# Nanobody variants against the toxin RelE

The target is RelE from Paenibacillus, the toxin of a toxin–antitoxin addiction module. Its modelled binding site combines helical surfaces with neighbouring strands.

Target sequence: MFKVIVYEDDQGYSPFEKFYNELDEKARTDKSARGLIKKLNYCIGILSEGGTRAGEKFTKHIQGKLWELRPDDHRVFFFLWNGNHIVLLHSFRKETKKTPKAEIEKAQRELEDWVSRHGH

Starting nanobody: QVQLVESGGGLVQAGGSLRLSCAASGSILVIIIMGWYRQAPGKQRELVAAIRRSGSTDYADSVKGRFTISRGNAKNTVYLQMNSLSVEDTAVYYCAARDISSGNNGLDEDSFGYWGQGTQVTVSS

Folding the sequences together gives this model.
């Protein structure tokens, strides 16, 4: 079982937390947003149970320690940290087959920032 | 670990008011819903009120219009303002929190992974 946490920068800002809160607010009135947040919660639960061994339906390796979680047409970057933690970095909506290089570079910077401040 | 600390319970006359507070600590986990459950003697534990990080709220029908859940300025702090209390509100009130990893978005009791020890509210007639 993995403990799921979210990345925060040195000011306490979390891109994933912002995305989640915006989605949850939209879900009050939007059926598609309600569906996405249910799927996101389900995928995070699967990730917590199996980590990167949850299978290619749910996760994909990107580079180095960087992975992506695959809820519907969205992607959530994450990495394994401190033996039994999963750190969620940020989310984006996938509009093409390939994950954009800019999103990967952003996630890599978030990962490096986290490790520089928390170790491991 | 998330730790929940409740305060504000006690004895109050019918028609009176109480304000409960709950603070969650444990800065690594993301808490997405906080709320209050209550259990009267001989009854099942029931949802009273819940608030999401977005600010959206849910209330049991029995408390709508009398109770208000709100977030505090401090991270992961919630309050329950209880007005127009009656004897039927006598119960142990439990703070509960749900983190992002629970695998569903419901308010079912088993969706909450973190619970306080409870605070007694007694309403005298």
């Amino acid at each position: 079982m993995f403990k799921v946490i979210v990345y925060e920068d040195d000011q306490g800002y979390s891109p994933f937390e912002k995305f989640y809160n915006e989605l949850d607010e939209k879900a009050r009135t939007d059926k598609s947003a309600r569906g996405l947040i249910k799927k996101l919660n389900y995928c995070i639960g699967i990730l917590s149970e199996g980590g990167t061994r949850a299978g290619e339906k749910f996760t994909k390796h990107i580079q180095g320690k960087l992975w992506e979680l695959r809820p519907d047409d969205h992607r959530v970057f994450f990495f394994l940290w401190n033996g039994n933690h999963i750190v969620l970095l940020h989310s984006f909506r996938k509009e093409t087959k390939k994950t954009p290089k800019a999103e990967i570079e952003k996630a890599q910077r978030e990962l490096e920032d986290w490790v520089s401040r928390h170790g491991h | 670990q998330v730790q929940l600390v409740e305060s504000g319970g006690g004895l109050v006359q019918a028609g009176g008011s109480l304000r409960l507070s709950c603070a969650a600590s444990g800065s690594i986990l993301v808490i997405i819903i906080m709320g209050w459950y209550r259990q009267a003697p001989g009854k099942q534990r029931e949802l009273v009120a819940a608030i999401r990080r977005s600010g959206s709220t849910d209330y049991a029908d029995s408390v709508k219009g009398r109770f208000t859940i709100s977030r505090g300025n401090a991270k992961n702090t919630v309050y329950l303002q209880m007005n127009s209390l009656s004897v039927e509100d006598t119960a142990v009130y439990y703070c509960a929190a749900r983190d992002i990893s629970s695998g569903n978005n419901g308010l079912d009791e088993d969706s909450f992974g973190y619970w306080g020890q409870g605070t007694q509210v007694t309403v005298s007639s």

Every structure and effect described here comes from computation rather than measurement. Residues are numbered sequentially along each chain, not by an antibody scheme. Each variant is made from the baseline, the best design so far.

## Variant 1

Q: Could isoleucine in place of the binder's Leu29, with threonine in place of Ser56, weaken binding?

A: Unlikely; predicted binding stays similar. These changes, in the binding loops CDR1 and CDR2, preserve a hydrophobic side chain and a hydroxyl, respectively. Neither design is placed reliably on the target, and the start remains the baseline.

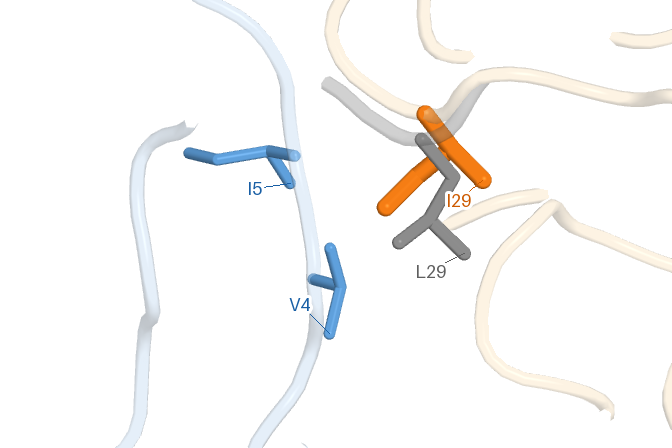
Isoleucine (orange) in place of binder Leu29 (gray), with target Val4 and Ile5 (blue). Each close-up shows one of several predicted models, with close polar atoms joined by dashes; some don't hold up in repeat predictions, and the text doesn't count them.

## Variant 2

Q: Would valines in place of the binder's Ile100 and Asn104 make binding worse or better?

A: Worse, by prediction. In CDR3, one change shortens a hydrophobic side chain and the other removes a polar amide. With the orientation uncertain, contacts cannot explain the loss. Neither change is kept.

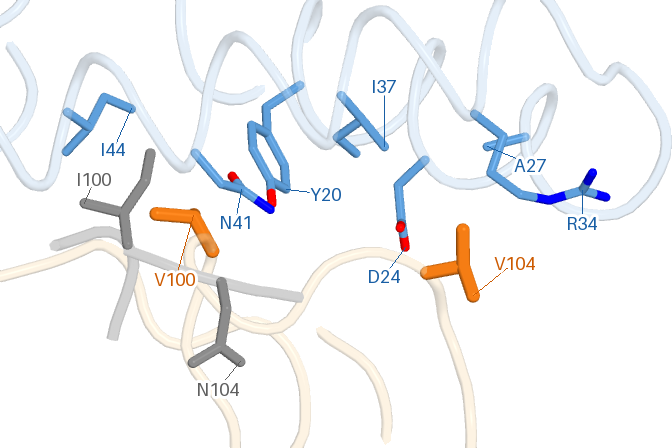
Valines in place of binder Ile100 and Asn104, with target Tyr20, Asp24, Ile37 and Ile44.

## Variant 3

Q: Suppose the binder has glycine in place of Ser56 and valine in place of Ile100. What happens to binding?

A: It is expected to weaken, so the baseline stays. Glycine may loosen CDR2, but there is no dependable complex to support that, and the valine could also be responsible.

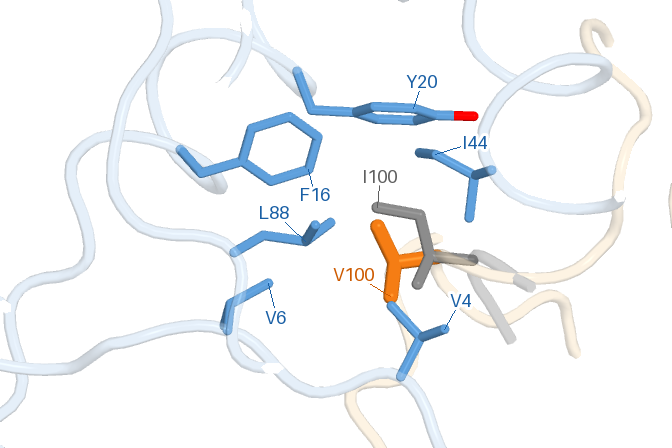
Valine in place of binder Ile100, with target Phe16, Tyr20 and Ile44.

## Variant 4

Q: How do aspartates in place of the binder's Ser56 and Gly103 look for binding?

A: Poor; modelled binding deteriorates, and both are dropped. CDR2 and CDR3 each gain a negative charge, though what those charges face is unresolved.

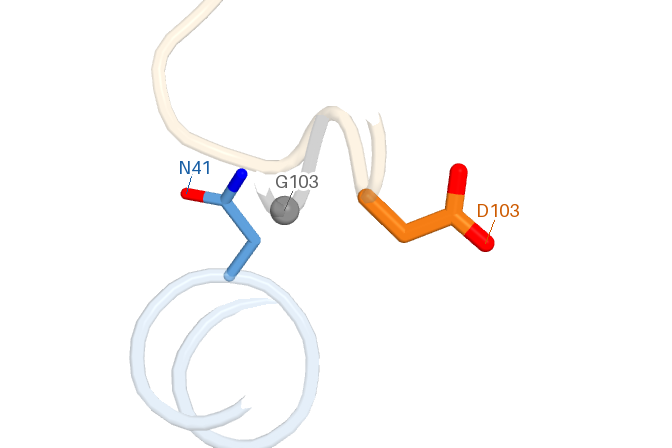
Aspartate in place of binder Gly103, with target Asn41 and the old binder overlaid on the new pose.

## Variant 5

Q: Does tyrosine in place of the binder's Arg53, with aspartate in place of Ser56, improve affinity?

A: No, predicted affinity drops. Making CDR2 more negative might be unfavorable near acidic target residues, but the placement is too uncertain to tell. The start is still the baseline.

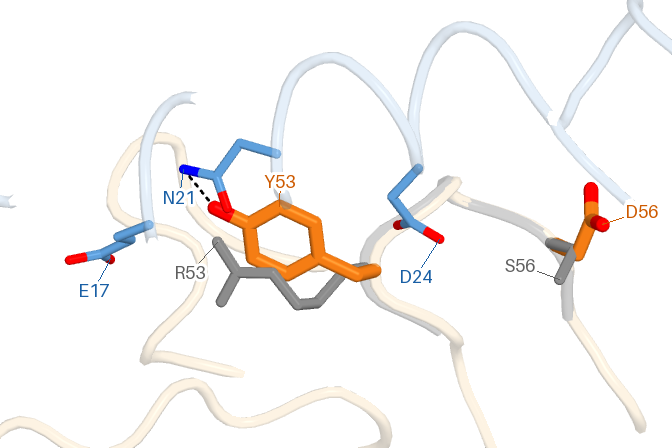
Tyrosine and aspartate in place of binder Arg53 and Ser56, with target Glu17, Asn21 and Asp24 and the old binder overlaid on the new pose.

## Variant 6

Q: Which binds more strongly, the baseline or a binder with lysine in place of Arg52 and tyrosine in place of Ser101?

A: The baseline is predicted to, and it stays. Lysine preserves the charge in CDR2, while tyrosine adds bulk to CDR3. No trustworthy contacts are available to account for the result.

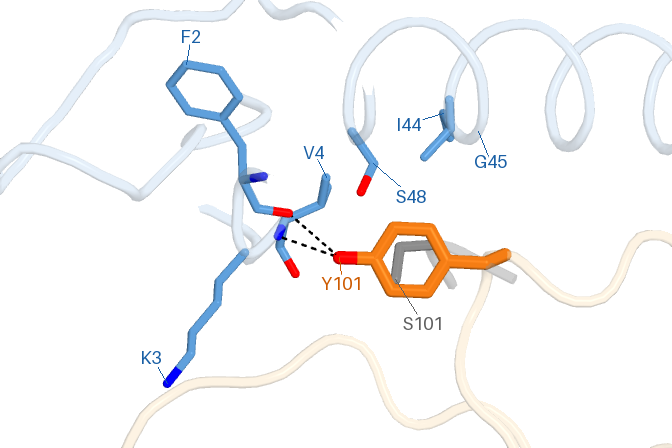
Tyrosine in place of binder Ser101, with target Val4, Ile44 and Ser48.

## Variant 7

Q: Could tryptophan in place of the binder's Ile28, with leucine in place of Val30, weaken the interaction?

A: Unlikely; it is predicted to become far stronger. The previously uncertain binder now has defined CDR1 contacts. Its Trp28 lies against target Ile5, Glu8, Trp81, Trp114 and His118, and forms a backbone-to-backbone hydrogen bond with target Val6. Its Leu30 meets Phe16, Glu17 and Tyr20 on a target helix.

The broad indole ring plausibly covers the aromatic patch better than isoleucine can, while leucine reaches farther than valine. Their contributions cannot be separated, and both enter the baseline.

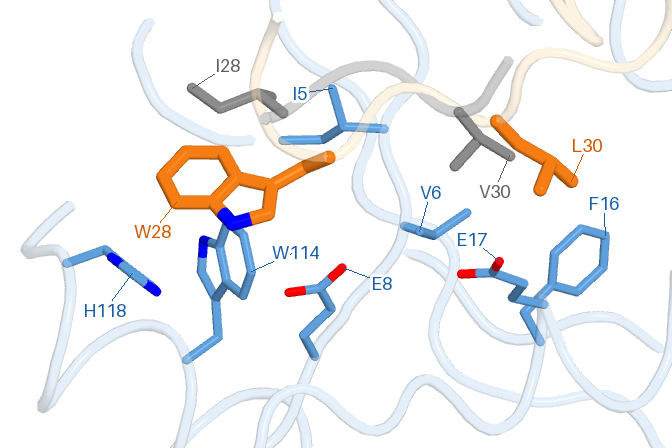
Tryptophan and leucine in place of binder Ile28 and Val30, with target Ile5, Phe16, Trp114 and His118.

## Variant 8

Q: Would asparagine in place of the binder's Arg53, with valine in place of Ile100, make binding worse or better?

A: Better, by prediction. Binder Asn53 keeps a hydrogen bond to target Asn21 but gives up arginine's salt bridge to Glu17 and packing against Glu17 and Tyr20. Binder Val100 retains target Tyr20 and Ile44 while leaving Phe16. Elsewhere, binder Leu30 reaches target Val6, and binder Leu29 loses target Lys3.

These contacts do not readily explain the gain, and the same valine appears in earlier losing pairs. Both changes are carried forward.

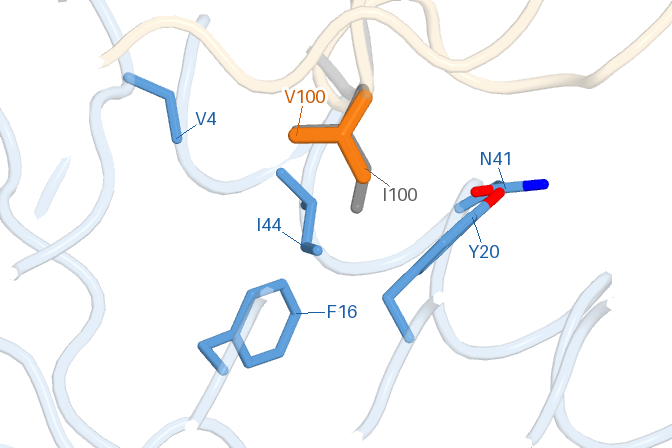
Valine in place of binder Ile100, with target Val4, Phe16, Tyr20 and Ile44.

## Variant 9

Q: Suppose the binder has lysine in place of Asn53 and phenylalanine in place of Gly103. What happens to binding?

A: It is expected to weaken. Binder Lys53 still touches target Asn21 but loses the hydrogen bond. Where glycine only grazes the surface, binder Phe103 rests against target Tyr42, Gly45, Ile46 and Glu49. That extra packing may not repay the lost bond or glycine's backbone freedom. The baseline holds.

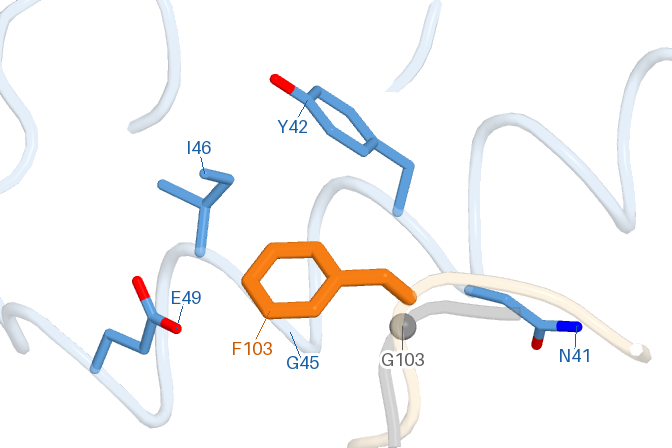
Phenylalanine in place of binder Gly103, with target Tyr42, Gly45, Ile46 and Glu49.

## Variant 10

Q: How does tryptophan in place of the binder's Leu30, with methionine in place of Ile32, look for binding?

A: Very poor; computed binding deteriorates sharply. Binder Trp30 keeps most of leucine's partners and hydrogen-bonds to target Glu17. Binder Met32, like isoleucine, touches target Tyr20.

Despite some new contacts elsewhere, binder Trp28 loses its backbone bond to target Val6 and its packing against Glu8, and binder Asn53 switches its hydrogen bond from target Asn21 to Glu17. Added bulk may push CDR1 out of alignment. Neither change is kept.

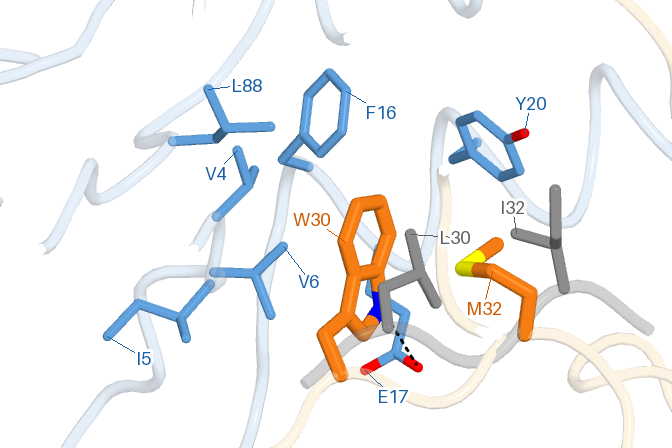
Tryptophan and methionine in place of binder Leu30 and Ile32, with target Val6, Phe16, Glu17 and Tyr20.

## Variant 11

Q: Does tyrosine in place of the binder's Ser27, with methionine in place of Val100, improve affinity?

A: No, predicted affinity falls. In CDR1, serine brushes target Ile5, whereas tyrosine finds no lasting partner. Binder Met100 adds target Phe16 to Tyr20 and Ile44. However, binder Leu30 and Ser101 lose target Val6 and Val4, respectively, and binder Lys75 loses a salt bridge to target Glu8. The longer methionine may displace its neighbours, though its effect is not isolated. The baseline stays.

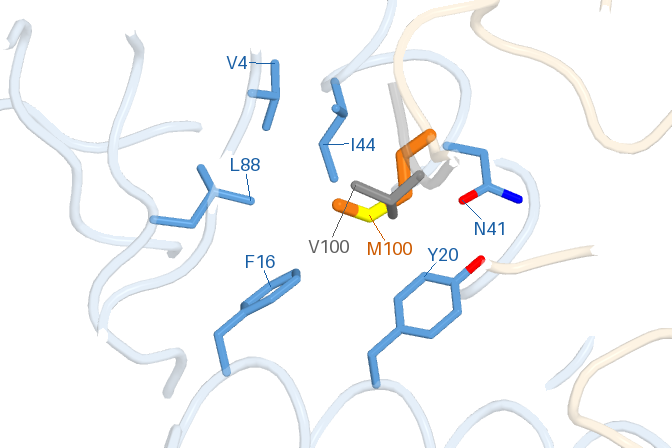
Methionine in place of binder Val100, with target Val4, Phe16, Tyr20 and Ile44.

## Variant 12

Q: Which binds more strongly, the baseline or a binder with isoleucine in place of Ser54 and glutamate in place of Asp99?

A: The baseline, by a wide predicted margin. Binder Ser54 sits against target Asp24 and Glu25, while isoleucine makes no stable contact. Binder Glu99 loses aspartate's faint contact with target Val4, and binder Asn53 loses its hydrogen bond to target Asn21. A small polar residue plausibly suits the acidic patch better than a hydrophobic one, although either change could be costly. Both are discarded.

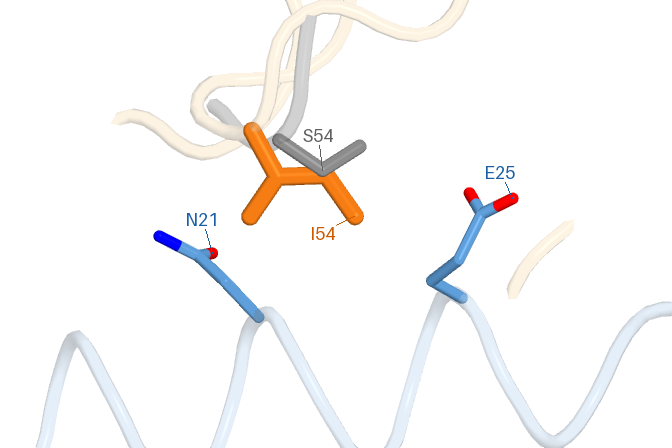
Isoleucine in place of binder Ser54, with target Asn21 and Glu25 and the old binder overlaid on the new pose.

## Variant 13

Q: Could arginine in place of the binder's Asn53, with tyrosine in place of Asn105, weaken the interaction?

A: Unlikely; the prediction is that it strengthens. Binder Arg53 keeps the hydrogen bond to target Asn21, recovers the Glu17 salt bridge and Tyr20 packing, and adds a backbone hydrogen bond with Asp24. In CDR3, Asn105 only skims target Asn41, whereas tyrosine lies against target Ile37, Lys38 and Asn41 and hydrogen-bonds to Asp24.

Charge pairing and ring packing together seem to outweigh the lost contacts of binder Leu30 with target Val6 and binder Lys75 with target Glu17. Both changes join the baseline.

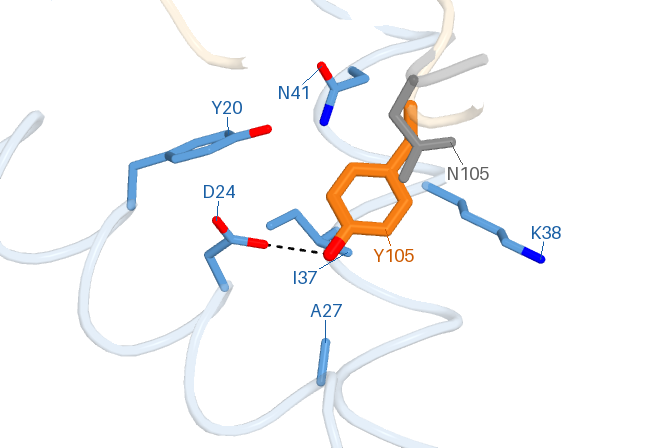
Tyrosine in place of binder Asn105, with target Asp24, Ile37, Lys38 and Asn41.

## Variant 14

Q: Would isoleucine in place of the binder's Leu30, with glutamine in place of Ile32, make binding worse or better?

A: Far worse, as modelled. Binder Ile30 makes only glancing contacts, losing leucine's packing against target Phe16, Glu17 and Tyr20. Binder Gln32 retains target Tyr20 and gains a hydrogen bond to Asp24. The binder shifts, and its Trp28 loses target Glu8, Trp81 and the backbone bond to Val6. Isoleucine's branch near the backbone may fit poorly, or glutamine may draw the loop aside. The baseline is retained.

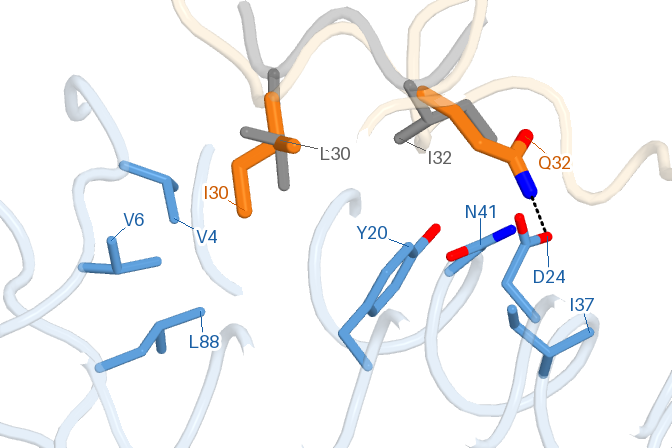
Isoleucine and glutamine in place of binder Leu30 and Ile32, with target Val6, Tyr20 and Asp24 and the old binder overlaid on the new pose.

## Variant 15

Q: Suppose the binder has lysine in place of Trp28 and threonine in place of Arg52. What happens to binding?

A: It is expected to weaken. Binder Lys28 keeps target Ile5, Trp114 and the backbone bond to Val6, but loses Glu8, Trp81 and His118. Binder position 52 hardly reaches target Asp24 with either side chain. Reduced coverage of the aromatic patch seems the likelier cause, and new polar contacts from binder Ser54 and Lys75 apparently do not compensate. Neither change is kept.

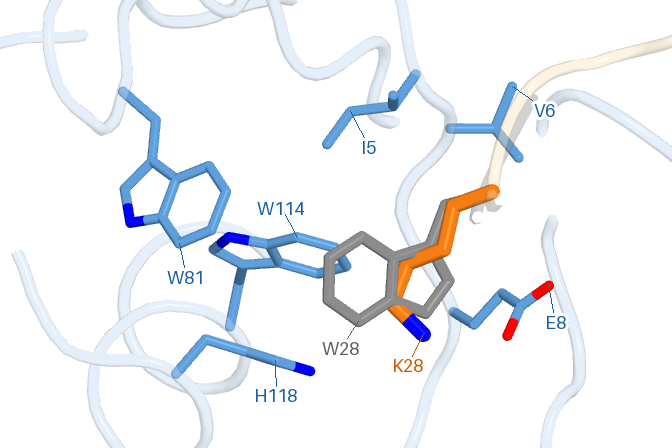
Lysine in place of binder Trp28, with target Ile5, Trp81, Trp114 and His118.

## What this target wants

Variant 13 is the best overall, with predicted binding far above the start. It differs from the start by Trp28, Leu30, Val100 and Tyr105.

Final nanobody: QVQLVESGGGLVQAGGSLRLSCAASGSWLLIIIMGWYRQAPGKQRELVAAIRRSGSTDYADSVKGRFTISRGNAKNTVYLQMNSLSVEDTAVYYCAARDVSSGNYGLDEDSFGYWGQGTQVTVSS

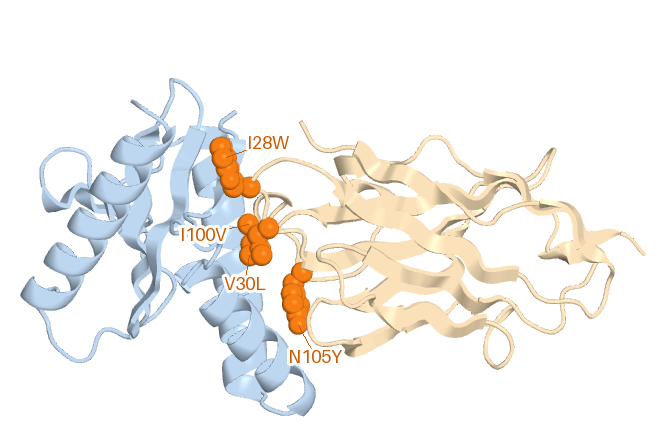
The final complex, with the target pale blue, the binder pale orange and side chains that differ from the start as orange spheres.

In the binder's CDR1, the predictions favor a large aromatic at 28, covering target Trp81, Trp114 and His118 while its backbone pairs with target Val6. Leucine at 30 and isoleucine at 32 supply medium-sized hydrophobic side chains around target Tyr20.

In CDR2, they favor arginine or asparagine at 53, hydrogen-bonded to target Asn21, and a small polar residue at 54 beside target Asp24. In CDR3, they favor compact valine at 100 against target Tyr20 and Ile44, and tyrosine at 105, which combines packing with a hydrogen bond to target Asp24.

Because the changes come in pairs, each preference is an inference. The predictions argue against extra bulk or branching near the backbone at binder position 30, a hydrophobic residue at 54, and new contacts gained at the expense of those made by binder Trp28.